The site on this target, an IclR-like helix-turn-helix domain-containing protein from Actinomycetes, poses a problem of mixed chemistry. It is largely helical and rich in leucine, with charged side chains among the hydrophobic ones, so a partner must cover greasy surface without leaving buried polar groups unsatisfied.

Target sequence: MSLAECPPERRASLLLFGNRHKLELMAAFAQAEDGRVNLSDLAHEQGVPASVYYAPVNDLLRAGLVEKLPRQLPERRRWYRRSDSSVWPCVRALAVELSTIEVKAS

Starting minibinder, 93 residues: NDDDELNADIALRIRLAKRFLEPALDIVRGSNEAAAAKLEAHEEALRALEAAAEGSRSRREKERIKRQLQALFQAMQGIRLQSDRDEARRRRQ

Structure prediction before any mutation:
Amino acid sequence: MSLAECPPERRASLLLFGNRHKLELMAAFAQAEDGRVNLSDLAHEQGVPASVYYAPVNDLLRAGLVEKLPRQLPERRRWYRRSDSSVWPCVRALAVELSTIEVKAS
Amino acid sequence: NDDDELNADIALRIRLAKRFLEPALDIVRGSNEAAAAKLEAHEEALRALEAAAEGSRSRREKERIKRQLQALFQAMQGIRLQSDRDEARRRRQ
């Protein structure tokens, strides 16, 4: 698959993290005002199966960058929250830069 | 056309690494001198790779530079994560 044909965000995600969807997942955490993300909601917004996020969210959990929130019934969906980390300003900076690239490419 | 894609790939990696590095340096310089020194060394390495890419005429050399850029970015991320953990540990004490 040609990298020029991918959306710039997913191309950057693959180049930097080795996973096409990790950057958009990290950006969702960085940009959420309360830092909370539901994978099914994100998948719906991005037009992908939620399963594309399972490996990268596990990476973030192991790195201590996100945490699982307690599931309180009747809520069946799993919520995650970003941990305090200086990585999140870096992720926001990447997201801004990529939006600049998309504007120039259009 | 394959060379154009490789050149664009390298340029994108350099651009994004520089963008990632700026906030990381600002943060660690205020709190972790050892991490700052390592990131400053990585900044110099990034500049050297950028210069090498601009002077390169060989696809093989550009592929090598691309691999070095990948490794450098992962090293920069590792320093950020360790600095965050060190800071959190200190605050618990």

All structures and changes in binding described here were computed, and none was measured. Target residues are labelled as such, and all others belong to the binder. Each candidate was built on the template, the best design up to that point.

## Candidate 1: R19→A

R19 lay in helix 1, with no assignable contacts because the starting design could not be placed reliably on the target. The predicted verdict on R19→A was a greatly improved binder, and it became the template. A19 rested against target E97. That modest contact does not explain so large a gain, which may have depended on the surrounding sequence.

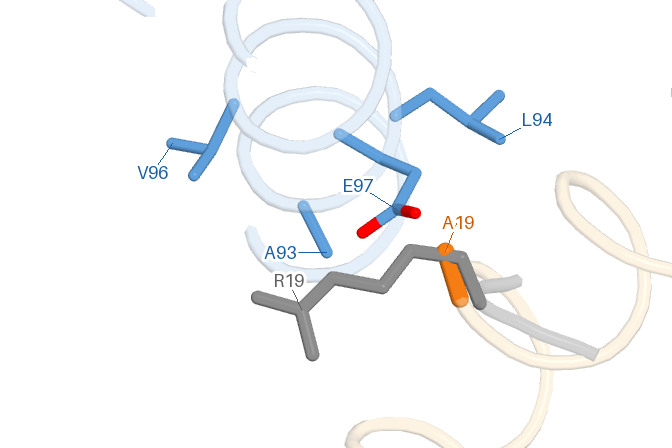
R19→A beside target A93, L94, V96 and E97, with the old side chain gray, the new one orange and target residues blue. These views use one predicted model apiece and draw its polar contacts as dashes; the discussion ignores those that don't recur across predictions.

## Candidate 2: A19→L, L81→R

A19 touched target E97, while L81 in helix 3 leaned on target L65. If tested, this pair should come out far behind the template. No dependable binding mode remained. A charge facing leucine could be costly, but the two mutations were not separated here.

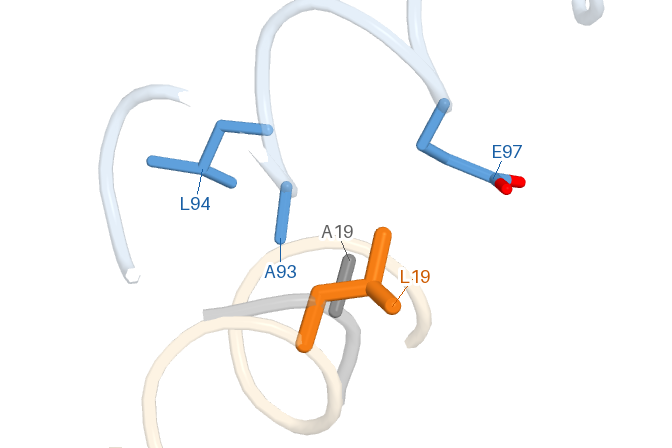
A19→L with target A93, L94 and E97.

## Candidate 3: R15→H

R15 in helix 1 lay across target E97 and I101, forming a salt bridge with the glutamate. Set against the template, R15→H was predicted to bind far more weakly. The complex lost its defined arrangement, probably because histidine, shorter and mostly neutral, could not replace the ion pair.

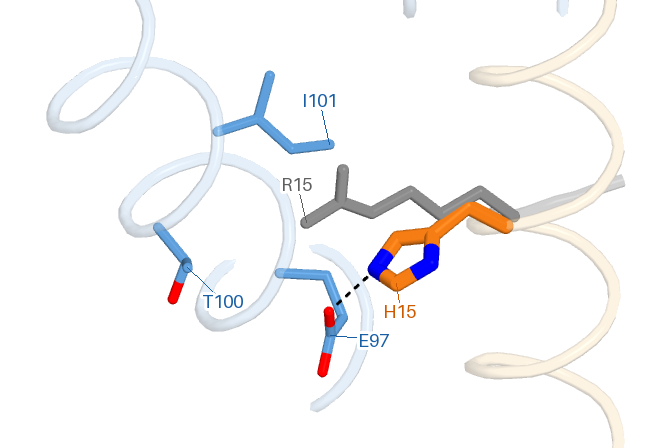
R15→H with target E97, T100 and I101.

## Candidate 4: D9→T, Q70→Y, R85→K

D9 in helix 1 contacted target L15. In helix 3, Q70 hydrogen-bonded to the backbone of target L16, and R85 grazed target A63. For this variant, predicted binding deteriorated.

T9 still met target L15 and hydrogen-bonded to target R11, while K85 had no lasting contact. Y70 covered target L15 and L16 but lost the backbone bond, one plausible cost among three changes.

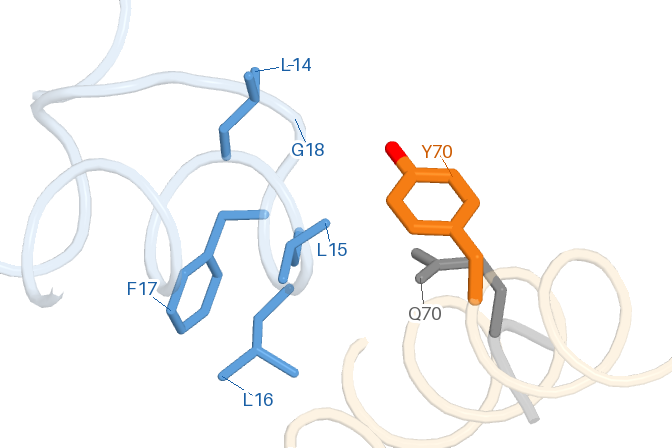
Q70→Y along target L14 through G18.

## Candidate 5: A19→L

Here A19, against target E97, was mutated alone. The computed verdict was a severely impaired binder. It had no reliable placement, so leucine sufficed to reproduce the failure of candidate 2, leaving the effect of L81→R unknown. A branched, wholly nonpolar side chain may fit poorly beside the glutamate.

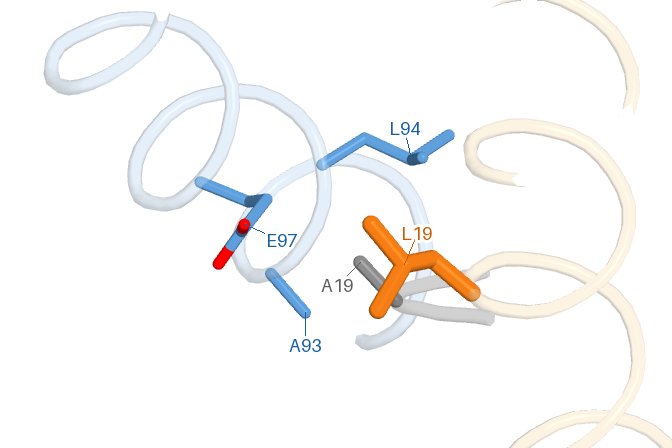
A19→L beside target A93, L94 and E97.

## Candidate 6: R13→M

R13 in helix 1 touched target L15 and hydrogen-bonded to its backbone. R13→M was expected to come out far ahead of the template, and it was carried forward.

M13 gave up that bond but lay against both target L15 and L16. Elsewhere, E5 gained a salt bridge to target R11, Q70 a bond to the backbone of target L15, and F73 a contact with target L94, although binder L16 left target A12. Removing a charge from this leucine patch probably let both helices seat better.

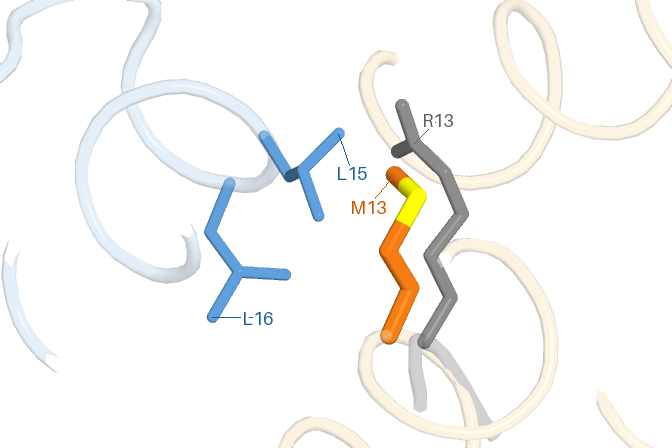
R13→M with target L15 and L16.

## Candidate 7: L12→V, F20→V, P23→I

Along helix 1, L12 met target A12, F20 met target C90 and L94, and P23 met target C90 and A93. Against the template, this variant was modelled as a much weaker binder.

V12 only brushed target I101 and V103, V20 retained the phenylalanine's partners, and I23 touched target P89 and C90. The smaller valines may have filled the interface less well, though no single mutation can be blamed.

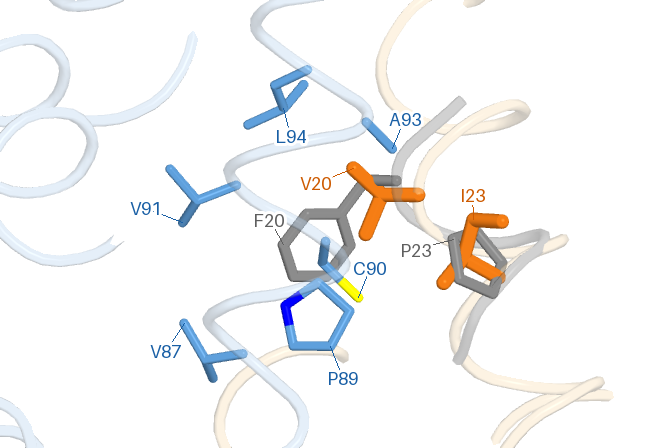
P23→I and F20→V near target P89, C90, A93 and L94.

## Candidate 8: L12→I, F20→L, Q77→R

L12 sat against target A12, F20 against target C90 and L94, and Q77 in helix 3 against target F17. Predicted binding deteriorated sharply. No trustworthy complex emerged, so contacts offer no explanation. Reshaping two hydrophobic side chains and placing a charge beside target F17 were both possible causes.

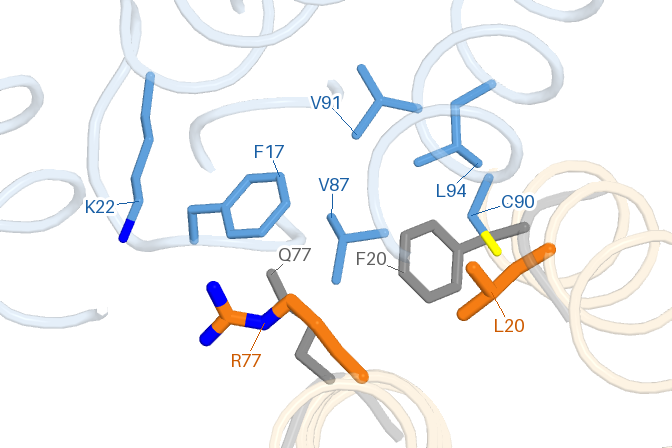
F20→L and Q77→R near target F17, K22, C90 and L94.

## Candidate 9: L21→V, P23→T, A75→S

P23 touched target C90 and A93, whereas L21 in helix 1 and A75 in helix 3 had no persistent target partners. The predicted verdict was an improved binder, and all three mutations entered the template.

T23 added target P89, Q74 gained a bond to the backbone of target L16, and V21 and S75 stayed out of the interface. Replacing proline may have relaxed helix 1, but that change was not isolated.

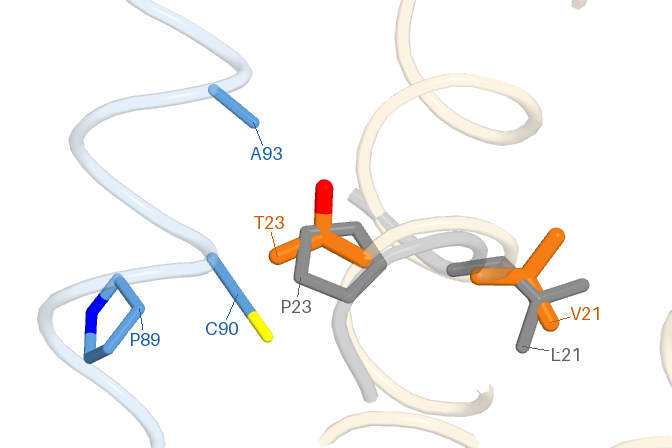
P23→T and L21→V with target P89, C90 and A93.

## Candidate 10: E5→M

E5, early in helix 1, lay against target R11 and formed a salt bridge with it. If tested, E5→M should come out about level with the template, which was retained. M5 preserved the contact without the charge, suggesting that this ion pair contributed little.

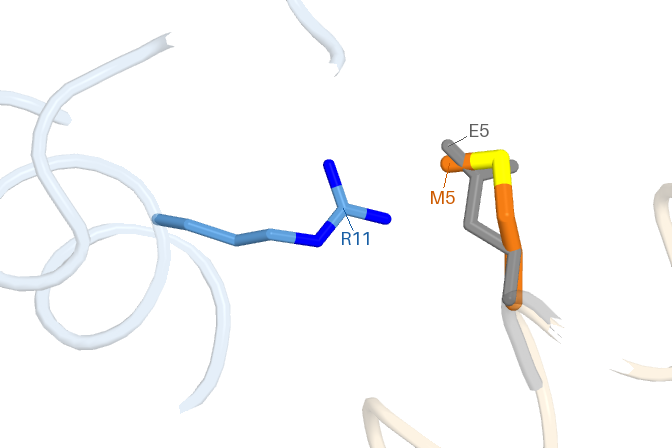
E5→M with target R11.

## Candidate 11: A19→R, T23→P, Q70→R

A19 touched target E97, T23 spanned target P89, C90 and A93, and Q70 bonded to the backbone of target L15. Set against the template, the variant was a weaker binder in the prediction.

R19 reached target A93 and paired with target E97, and R70 kept the backbone bond while touching target L16. However, P23 held only target C90, and E5 lost its salt bridge. Poorer packing around the proline may have outweighed the new contacts.

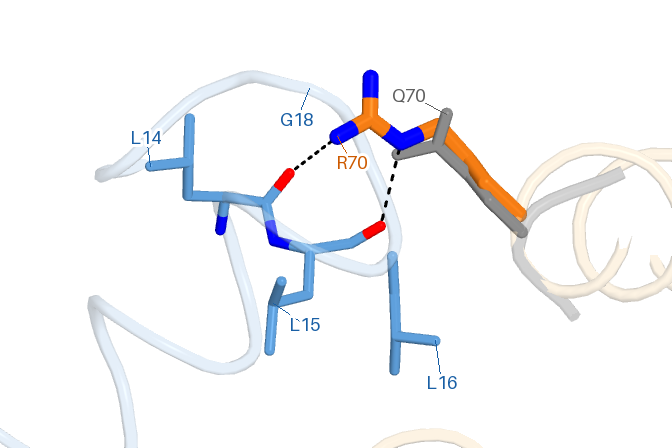
Q70→R with target L14, L15, L16 and G18.

## Candidate 12: R15→Y

R15 still paired with target E97 and rested on target I101. With tyrosine there, binding was predicted to deteriorate.

Y15 kept both partners but exchanged the salt bridge for a hydrogen bond. Binder L16 lost target E97, F20 gained target V87, and Q74 moved its backbone bond from target L16 to F17. Together with the histidine result, this suggested that the positive charge mattered.

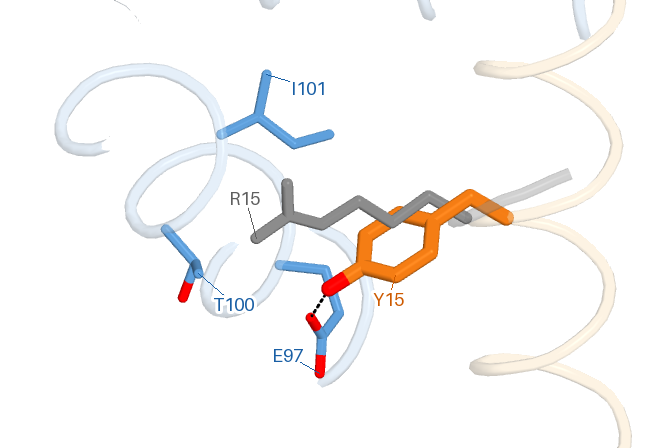
R15→Y with target E97, T100 and I101.

## Candidate 13: F73→I, Q77→L

In helix 3, F73 lay against target L16 and F17, while Q77 skimmed target F17 and M26. The computed verdict was an impaired binder. L77 settled against target F17, but I73 reached only target L16. The leucine may not have compensated for losing contact between the two aromatic rings.

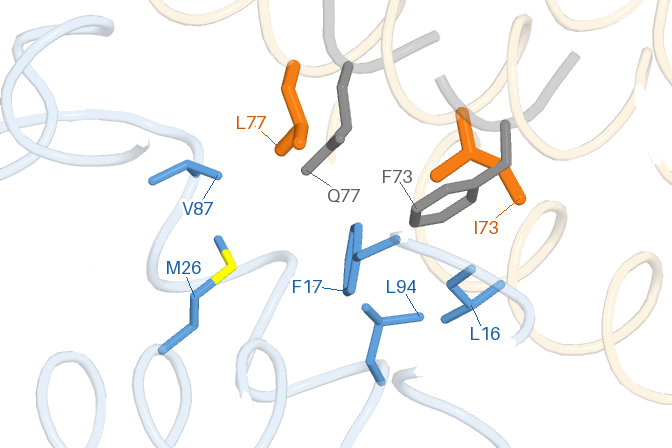
F73→I and Q77→L near target L16, F17 and M26.

## Candidate 14: Q68→E, R80→V

Also in helix 3, Q68 had no stable target contact, and R80 hydrogen-bonded to target S86. This pair was expected to finish ahead of the template, and both mutations were kept.

V80 nestled against target S86 and V87, while E68 remained unengaged. Compact nonpolar packing probably suited this spot better than a flexible cation, although an indirect contribution from E68 cannot be excluded.

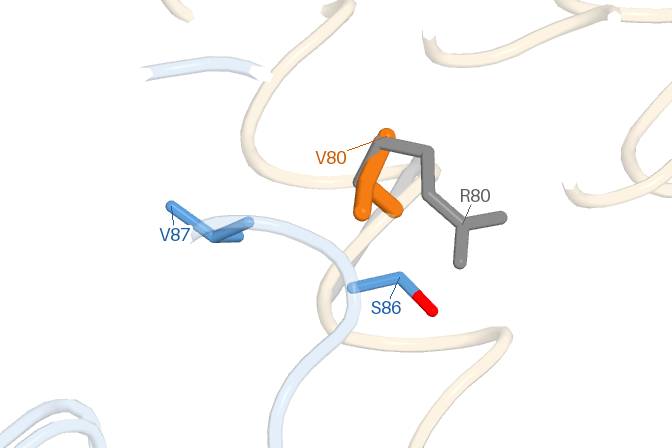
R80→V with target S86 and V87.

## Candidate 15: M13→Q, A19→R

M13 covered target L15 and L16, and A19 touched target E97. Predicted binding was about equivalent, so the template stood.

Q13 contacted target L15 and bonded to its backbone, while R19 met target A93 and formed a salt bridge with target E97. L12 gained target L15 and Q70 bonded to the backbone of target L14, but T23 lost target P89. Arginine could thus fit at position 19 in this background, though opposing effects may have cancelled.

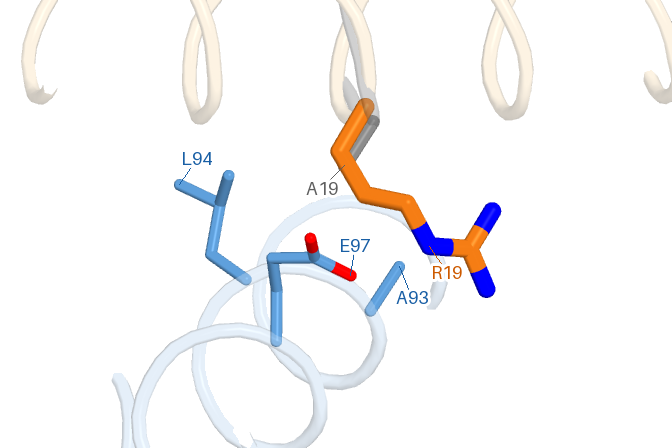
A19→R with target A93, L94 and E97.

## Candidate 16: E5→N, A8→I, A19→S

In helix 1, E5 bonded through its backbone to target R11, which A8 grazed, and A19 touched target E97. Modelled binding persisted essentially unchanged, and the mutations were not adopted. N5 brushed target R11, I8 had no regular partner, and S19 lightly met target A93, L94 and E97. The original side chains probably bore little of the load.

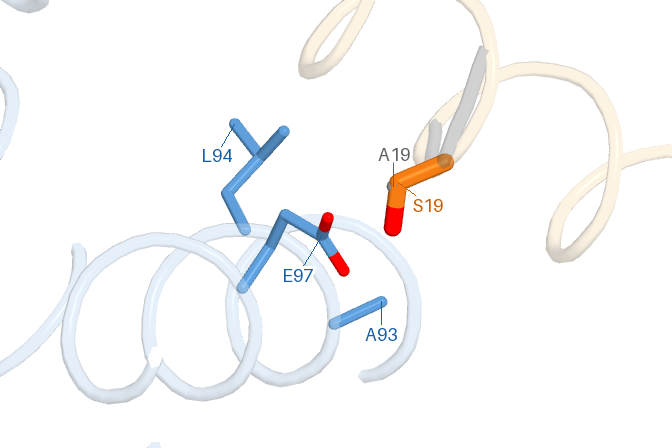
A19→S with target A93, L94 and E97.

## What the target wants

Candidate 14 was the best overall, predicted to bind far better than the start. It carried R13→M, R19→A, L21→V, P23→T, Q68→E, A75→S and R80→V.

Final sequence: NDDDELNADIALMIRLAKAFVETALDIVRGSNEAAAAKLEAHEEALRALEAAAEGSRSRREKERIKRELQALFQSMQGIVLQSDRDEARRRRQ

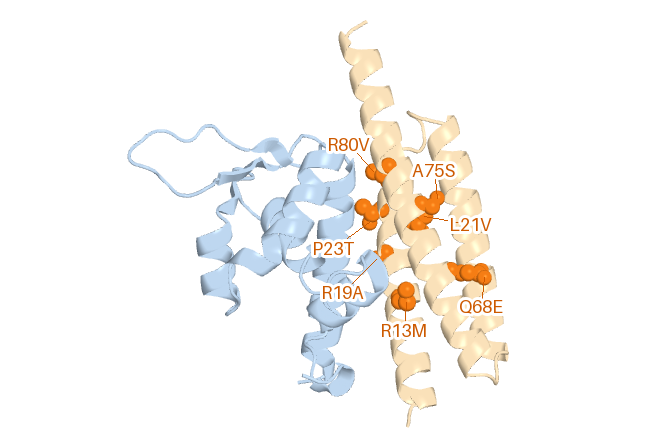
The final complex, with the target pale blue, the binder pale orange and side chains that differ from the start as orange spheres.

The predictions favored a largely hydrophobic face built from two helices. On helix 1, M13, L16 and F20 together covered target L15, L16, C90, L94 and L98, with the small T23 and nonpolar I27 around target P89. On helix 3, aromatic F73 met target L16, F17 and L94, while aliphatic V80 and L81 shared target V87.

Around that face, they favored arginine at 15 opposite target E97 and an uncharged residue at 13. Q70 and Q74 bonded to the backbone of target L15 and L16, D9 paired with target R11, and D84 bonded to target S85 and S86. Position 5 was permissive, and 19 accepted alanine or, in later combinations, serine or arginine.

The clearest changes to avoid were leucine at 19 and histidine or tyrosine at 15. Replacing L12, F20, Q70, F73 or Q77, or restoring proline at 23, was also disfavored, though only ever alongside other mutations.